The target is a GRAM domain-containing protein from Curtobacterium.

Target sequence: MGLGDAETVLARKNANFVIDEAAADAGLVRSIAAPGRFGMRRHEAAGGRLTLTPAVLWFRAHPFNVVRPTFGIPLDSIAELHDTSRNVSRQMQVVLQDGQRLTFVIWGVRAFIERIDQARAAL

Starting minibinder sequence: MKKKNLTIDEAMELVEKNGPEIEELIFKHKDVTAIIEYDGIDEGELDFEVIIKNGDDASELYMDLDDLKEMAEDLK

Co-folded model of the target and the binder:
């Protein structure tokens, strides 16, 4: 039984999960238009927390959000991790083995990628 | 509280001391403008909604106090 290992927290990071066509195609969200705050006119994102365990990268939207996706990305389903940041737009893209691409807005992208890669190597 | 034209150090001091009272703090450092609003508590941590702008680029994310401190050091 691997339940104890799956519950060990290796790292946590606040993140916005980008709700775009790829997220909807992956079945993680319905295509729900949500109003931006502070006048931002981009695709919507769900604010939440990434939790890295030895086996899974979990995302949980904060409980005070209207749209609250919660899902796990098995570490062995990850093909590549990319820093797709530009200026103050700090983004991590997770490329899955099946070709799906998930985007998270986080601060400290490279350091968090290193944490995930270390966990993946220990699988 | 609403305050603008803050330095980065002034903004971080207010976040640490008056976090739950923050409706809007705006600081500028170099070409970066940041707008901070207290948003609530998740698992005992104060969370803030933060908009960071530099020219035409902008990002909106949630940050707890540790994220804000990391951002402040990185921007300096």
């Amino acid at each position: 039984m691997g339940l104890g290992d799956a519950e060990t927290v290796l790292a946590r990071k606040n993140a916005n999960f980008v709700i775009d066509e790829a997220a909807a195609d992956a079945g993680l969200v319905r295509s729900i238009a949500a109003p931006g705050r502070f006048g931002m006119r981009r695709h919507e994102a769900a604010g939440g927390r990434l939790t890295l365990t030895p086996a899974v990268l979990w995302f949980r939207a904060h409980p005070f959000n209207v749209v609250r996706p919660t899902f796990g990305i098995p570490l062995d389903s990850i093909a590549e991790l990319h820093d797709t940041s530009r200026n103050v737009s700090r983004q991590m893209q997770v490329v899955l083995q099946d070709g799906q691409r998930l985007t998270f807005v986080i601060w400290g992208v490279r350091a968090f990628i290193e944490r995930i890669d270390q966990a993946r190597a220990a699988l | 509280m609403k305050k603008k034209n803050l330095t980065i150090d002034e903004a971080m001091e207010l976040v640490e001391k008056n976090g739950p009272e923050i409706e809007e703090l705006i600081f500028k450092h170099k070409d970066v403008t940041a707008i901070i609003e207290y948003d609530g508590i998740d698992e005992g941590e104060l969370d803030f909604e933060v908009i960071i702008k530099n020219g035409d680029d902008a990002s909106e994310l949630y940050m707890d106090l540790d994220d804000l401190k990391e951002m402040a050091e990185d921007l300096k």

All structures and binding outcomes here are computed predictions, not measurements.

## Trial 1: E60D

E60D shortens binder Glu60 in strand 5, whose backbone hydrogen-bonds to target Asn16. The variant is predicted to bind about as well as the starting sequence, which remains the working design. Asp60 keeps the backbone bond and adds a salt bridge to target Arg42, while binder Leu61 loses contact with target Ile106. The backbone bond, available to either residue, probably matters more than side-chain length.

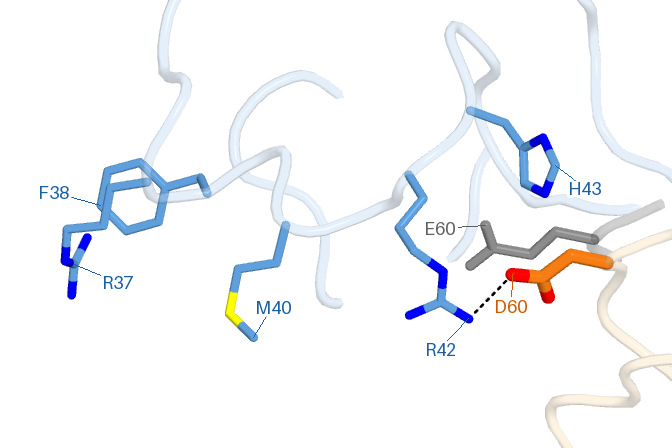
E60D near target Arg37, Phe38 and Arg42, with the old side chain gray, the new one orange and target residues blue. These views use one predicted model apiece and draw its polar contacts as dashes; the text goes by what most predictions agree on, which may be fewer bonds.

## Trial 2: I51V

I51V trims binder Ile51, which rests against target Phe38 from strand 4. As a result, predicted affinity is neither gained nor lost, and the mutation is set aside. Val51 has no persistent target contact, suggesting that the Phe38 contact contributes little.

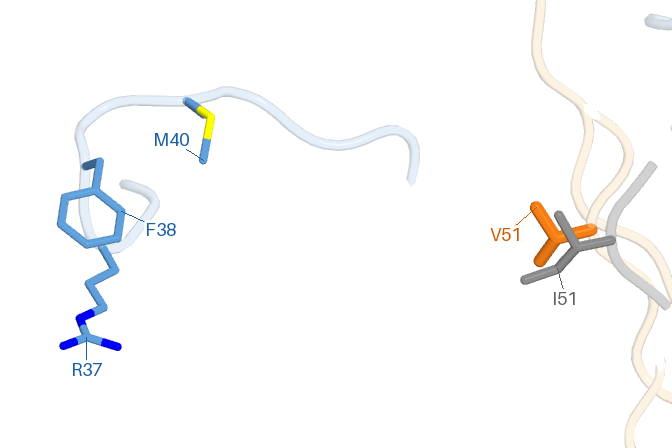
I51V beside target Arg37, Phe38 and Met40.

## Trial 3: E70W

E70W replaces binder Glu70 in helix 2, which pairs with target Lys13 and lies against target Trp107. The mutation can be regarded as neutral for predicted binding, and Glu70 stays. Trp70 contacts target Lys13, Gly108, Ala111, Phe112 and Arg115, but the binder loses salt bridges from this position to Lys13 and from Asp42 and Glu43 to target Arg60. The added packing may simply offset such losses.

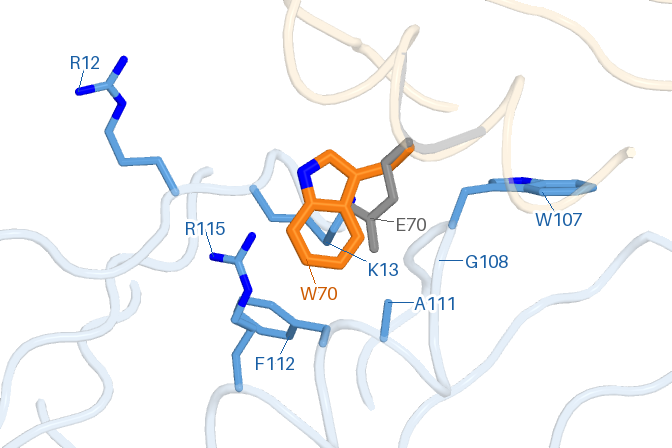
E70W, with the old binder superposed on the new pose, among target Lys13, Trp107, Phe112 and Arg115.

## Trial 4: I51T

I51T puts a small polar residue in place of binder Ile51, the strand 4 neighbor of target Phe38. Computed affinity is essentially unchanged, and the working design keeps isoleucine. Thr51 makes no lasting contact with the target. Since valine and threonine are both tolerated, a large hydrophobic side chain appears unnecessary here.

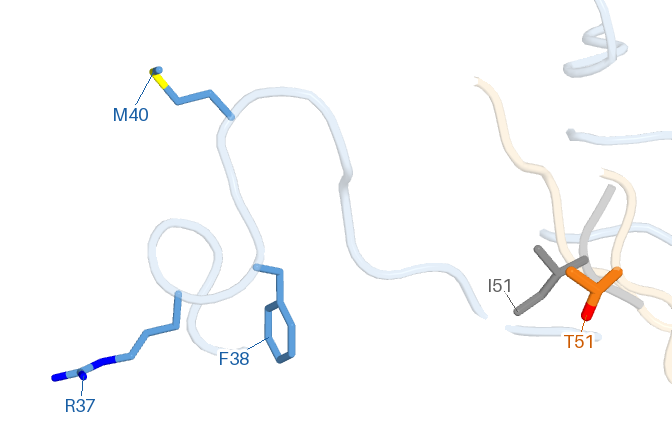
I51T beside target Arg37, Phe38 and Met40.

## Trial 5: E37D

E37D shortens binder Glu37 in strand 3, which forms a salt bridge with target Arg37. The mutation seems not to matter for predicted binding and is not retained. Asp37 no longer holds the arginine. That ion pair may be worth little, as is common where water competes for both charges.

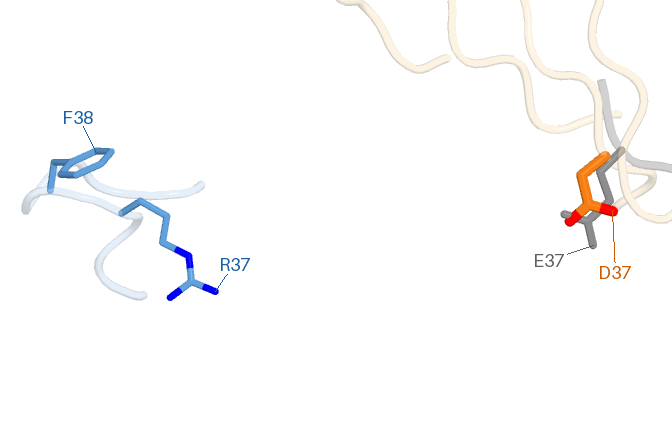
E37D with target Arg37 and Phe38.

## Trial 6: S59I

S59I enlarges binder Ser59 in strand 5, which only grazes target Val88, Ser89 and Val105. With it on the binder, modelled binding is flat, so serine stays. Ile59 meets target Val29 and Val105, but packing elsewhere against target His62, Phe64 and Ile106 is reduced. The gains and losses plausibly cancel.

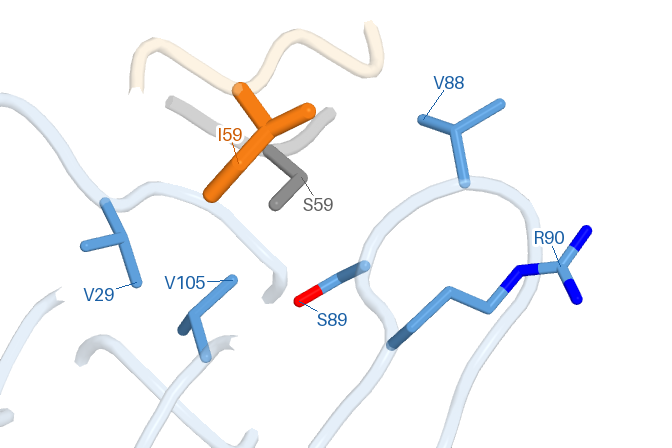
S59I among target Val29, Val88, Ser89 and Val105.

## Trial 7: D47I

D47I exchanges binder Asp47 in strand 4, a hydrogen-bond partner of target Asn14, for a hydrophobic residue. Versus the working design, the variant is predicted to bind far better, and D47I is carried forward. Ile47 gives up the hydrogen bond and sits against target His62 and Phe64. A nonpolar side chain probably suits these rings better than a carboxylate, which is costly to strip of water. Isoleucine's preference for strands may also help.

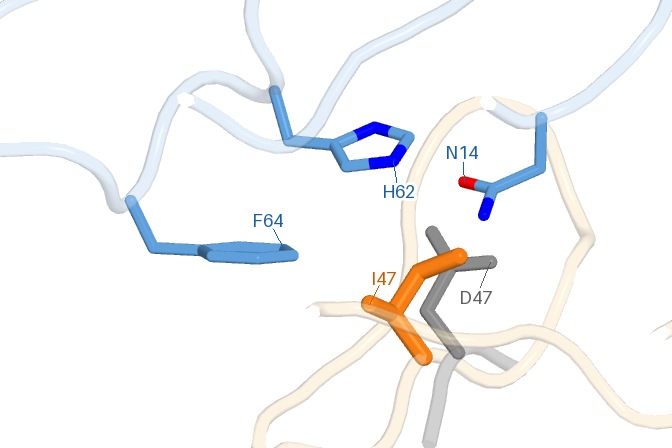
D47I with target Asn14, His62 and Phe64.

## Trial 8: G40P

G40P places proline at binder Gly40 in strand 3, which has only marginal contact with target Phe64. As a result, predicted affinity falls, and glycine is kept. Pro40 makes no stable target contact, and nearby binder Asp42 loses its interactions with target Arg60 and His62, although some contacts form elsewhere. Proline restricts the backbone and lacks an amide hydrogen, so it may distort this stretch of strand.

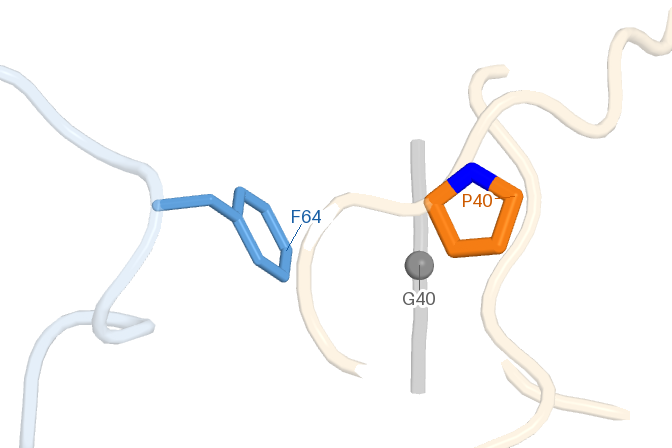
G40P next to target Phe64.

## Trial 9: D67E

D67E lengthens binder Asp67 in helix 2, which forms a salt bridge with target Lys13 and a hydrogen bond with target Asn14. The mutation amounts to a large upgrade in predicted binding and joins D47I in the working design. Glu67 preserves both interactions, and also hydrogen-bonds to the backbone of Asn14 and lies against that residue. The extra methylene likely lets the same charge reach a better position.

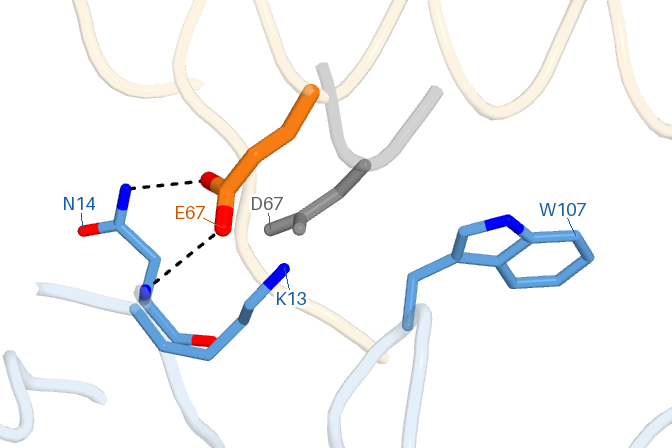
D67E with target Lys13, Asn14 and Trp107.

## Trial 10: S59Q

S59Q introduces a longer polar side chain at binder Ser59, which lightly brushes target Val88, Ser89, Arg90 and Val105 from strand 5. Predicted affinity after the mutation is reduced, and it is dropped. Gln59 hydrogen-bonds to target Ser89 and contacts both Ser89 and Val105, so the contacts do not explain the decline. Given that isoleucine is tolerated in trial 6, partial burial of a polar amide is one possible cost.

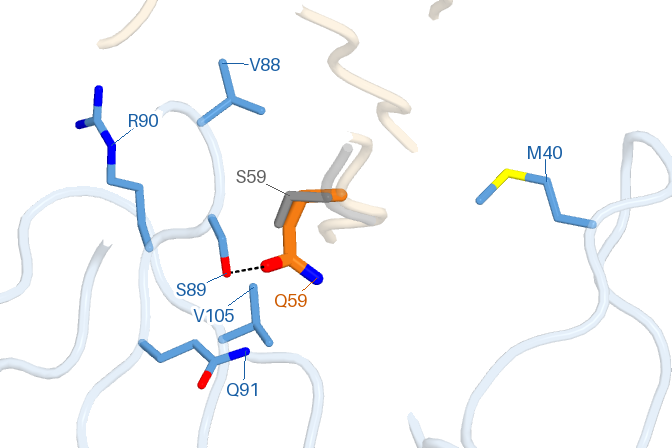
S59Q among target Val88, Ser89, Arg90 and Val105.

## Trial 11: L61Y

L61Y substitutes an aromatic residue for binder Leu61 in strand 5, which nestles against target Val105, Ile106 and Trp107. The mutation seems to help predicted binding and is adopted alongside D47I and D67E. Tyr61 retains those contacts, extends to target Arg90, and hydrogen-bonds to the backbone of target Val88 and Arg90. Its ring probably preserves the hydrophobic fit while its hydroxyl adds a polar anchor.

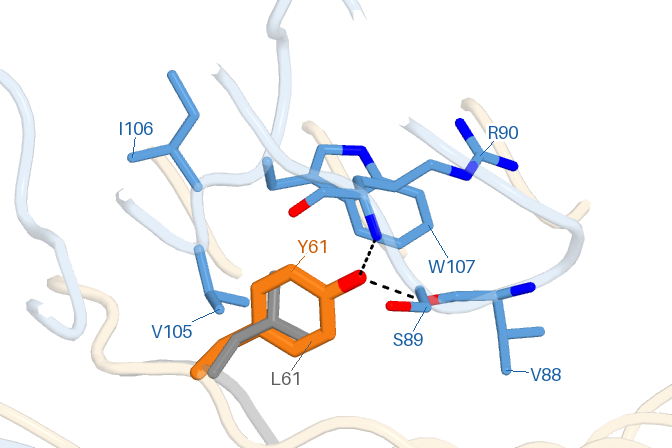
L61Y among target Val88, Arg90, Val105, Ile106 and Trp107.

## Trial 12: A58L

A58L adds bulk at binder Ala58 in strand 5, which scarcely reaches target Val88. With this mutation on the binder, computed binding is level with the working design, and alanine remains. Leu58 finds no consistent partner on the target, so its added hydrophobic surface apparently goes unused.

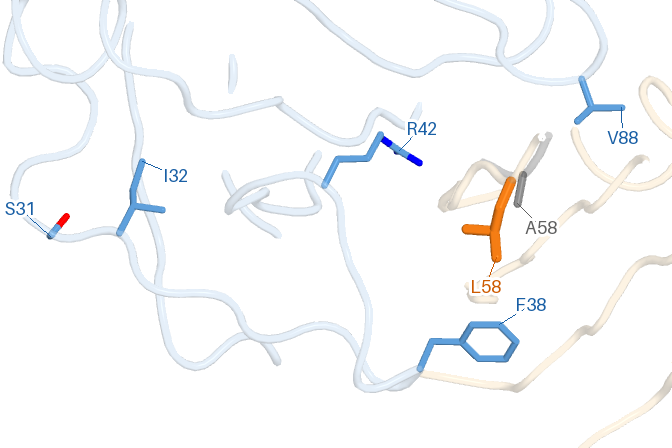
A58L near target Ile32, Phe38, Arg42 and Val88.

## Trial 13: Y61V

Y61V puts valine at binder Tyr61 in strand 5, which bonds to the target backbone at Val88 and Arg90 and contacts target Arg90, Val105, Ile106 and Trp107. Versus the working design, the variant is predicted to bind far worse, so tyrosine stays. Val61 touches only Val105 and Ile106 and makes neither hydrogen bond. Together with the leucine comparison, this suggests that the site rewards tyrosine's reach and hydroxyl, though the trials do not separate the two.

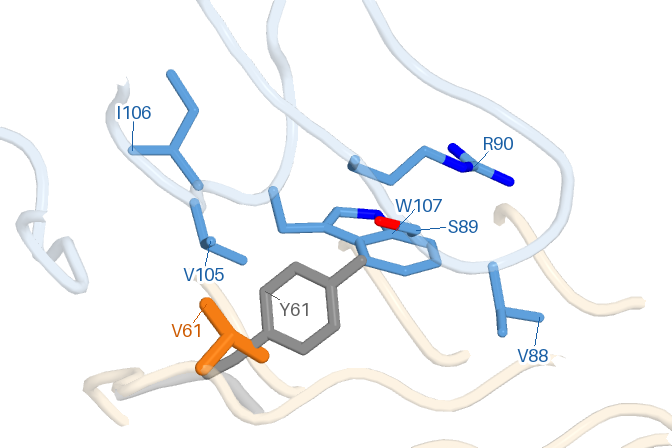
Y61V among target Val88, Arg90, Val105, Ile106 and Trp107.

## Trial 14: E67R

E67R reverses the charge of binder Glu67 in helix 2, which pairs with target Lys13 and hydrogen-bonds to target Asn14. As a result, much predicted affinity is lost, and glutamate is retained. Arg67 brings a positive charge close to Lys13, and the hydrogen bonds to Asn14 disappear, including one from binder Asp64. Repulsion and the loss of this polar network are the likely causes.

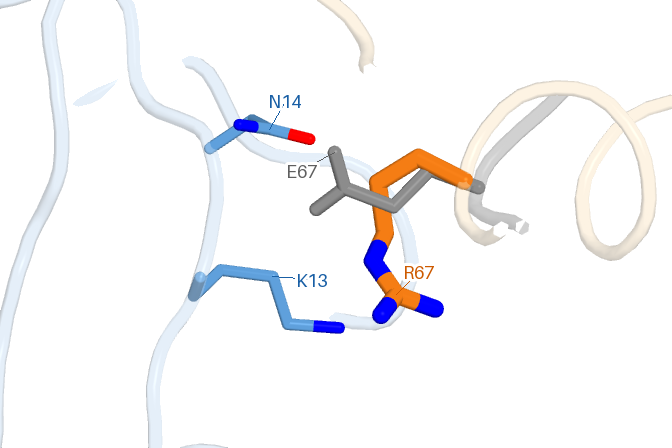
E67R with target Lys13 and Asn14.

## Trial 15: E43D

E43D shortens binder Glu43, a loop residue that forms salt bridges with target Arg49 and Arg60. The mutation can be considered neutral for modelled binding and is not carried forward. Asp43 pairs with Arg49 alone. The link to Arg60 may be dispensable because binder Asp42 also engages that arginine.

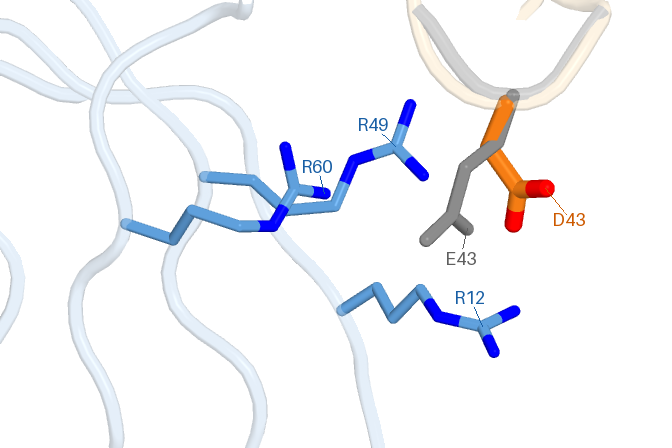
E43D near target Arg12, Arg49 and Arg60.

## Trial 16: V32I

V32I slightly enlarges binder Val32 in strand 3, which lies at the fringe of target Val88. Expected affinity is about the same afterward, and the working design stands. Ile32 likewise only skims Val88, and is probably too peripheral to matter.

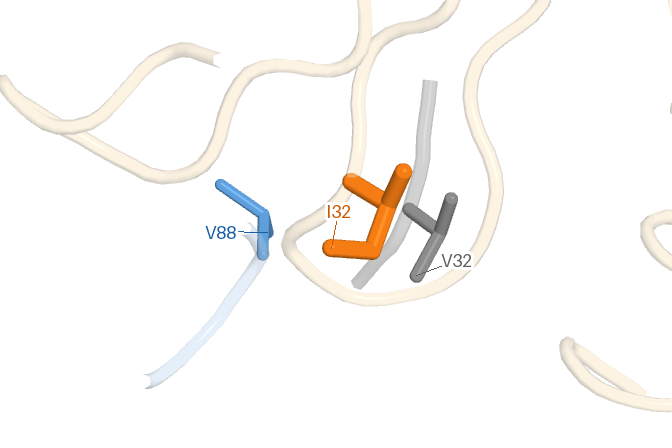
V32I next to target Val88.

## Final design

The best design overall carries D47I, L61Y and D67E. It is predicted to bind far better than the starting sequence, and its interface is modelled with confidence.

Final sequence: MKKKNLTIDEAMELVEKNGPEIEELIFKHKDVTAIIEYDGIDEGELIFEVIIKNGDDASEYYMDLDELKEMAEDLK

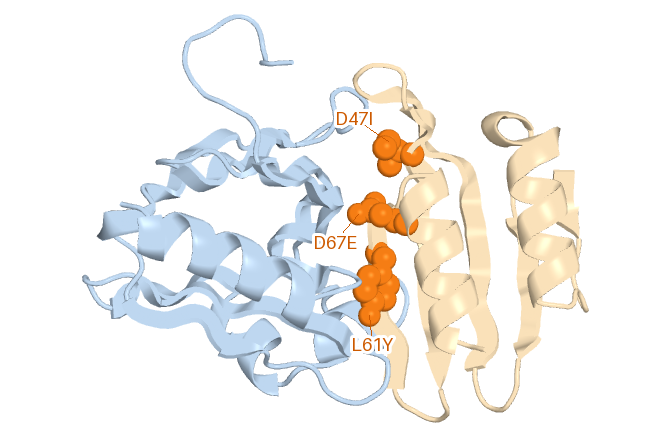
The final complex, with the target pale blue, the binder pale orange and the side chains changed by D47I, L61Y and D67E as orange spheres.

## What the target favors

The predictions favor three binder features most clearly. Position 47 prefers a hydrophobic side chain, here isoleucine, against target His62 and Phe64. Position 61 prefers tyrosine, which lies along target Val105 to Trp107 while bonding to the target backbone at Val88 and Arg90. Position 67 prefers glutamate, an acid long enough to engage both target Lys13 and the backbone of Asn14.

Around these, the modelled interface includes a backbone hydrogen bond from binder position 60 to target Asn16. Binder Ile52, Met63, Met71 and Leu75 gather around target Trp107, and binder Asp42, Glu43 and Glu45 face the basic patch of target Arg49 and Arg60. Most of these supporting residues are not tested individually.

The predictions disfavor a positive charge at binder position 67, a small side chain such as valine at 61, proline at 40 and glutamine at 59. The mutations tried at binder positions 32, 37, 43, 51, 58, 60 and 70 make little difference, and additional contacts alone do not ensure stronger predicted binding.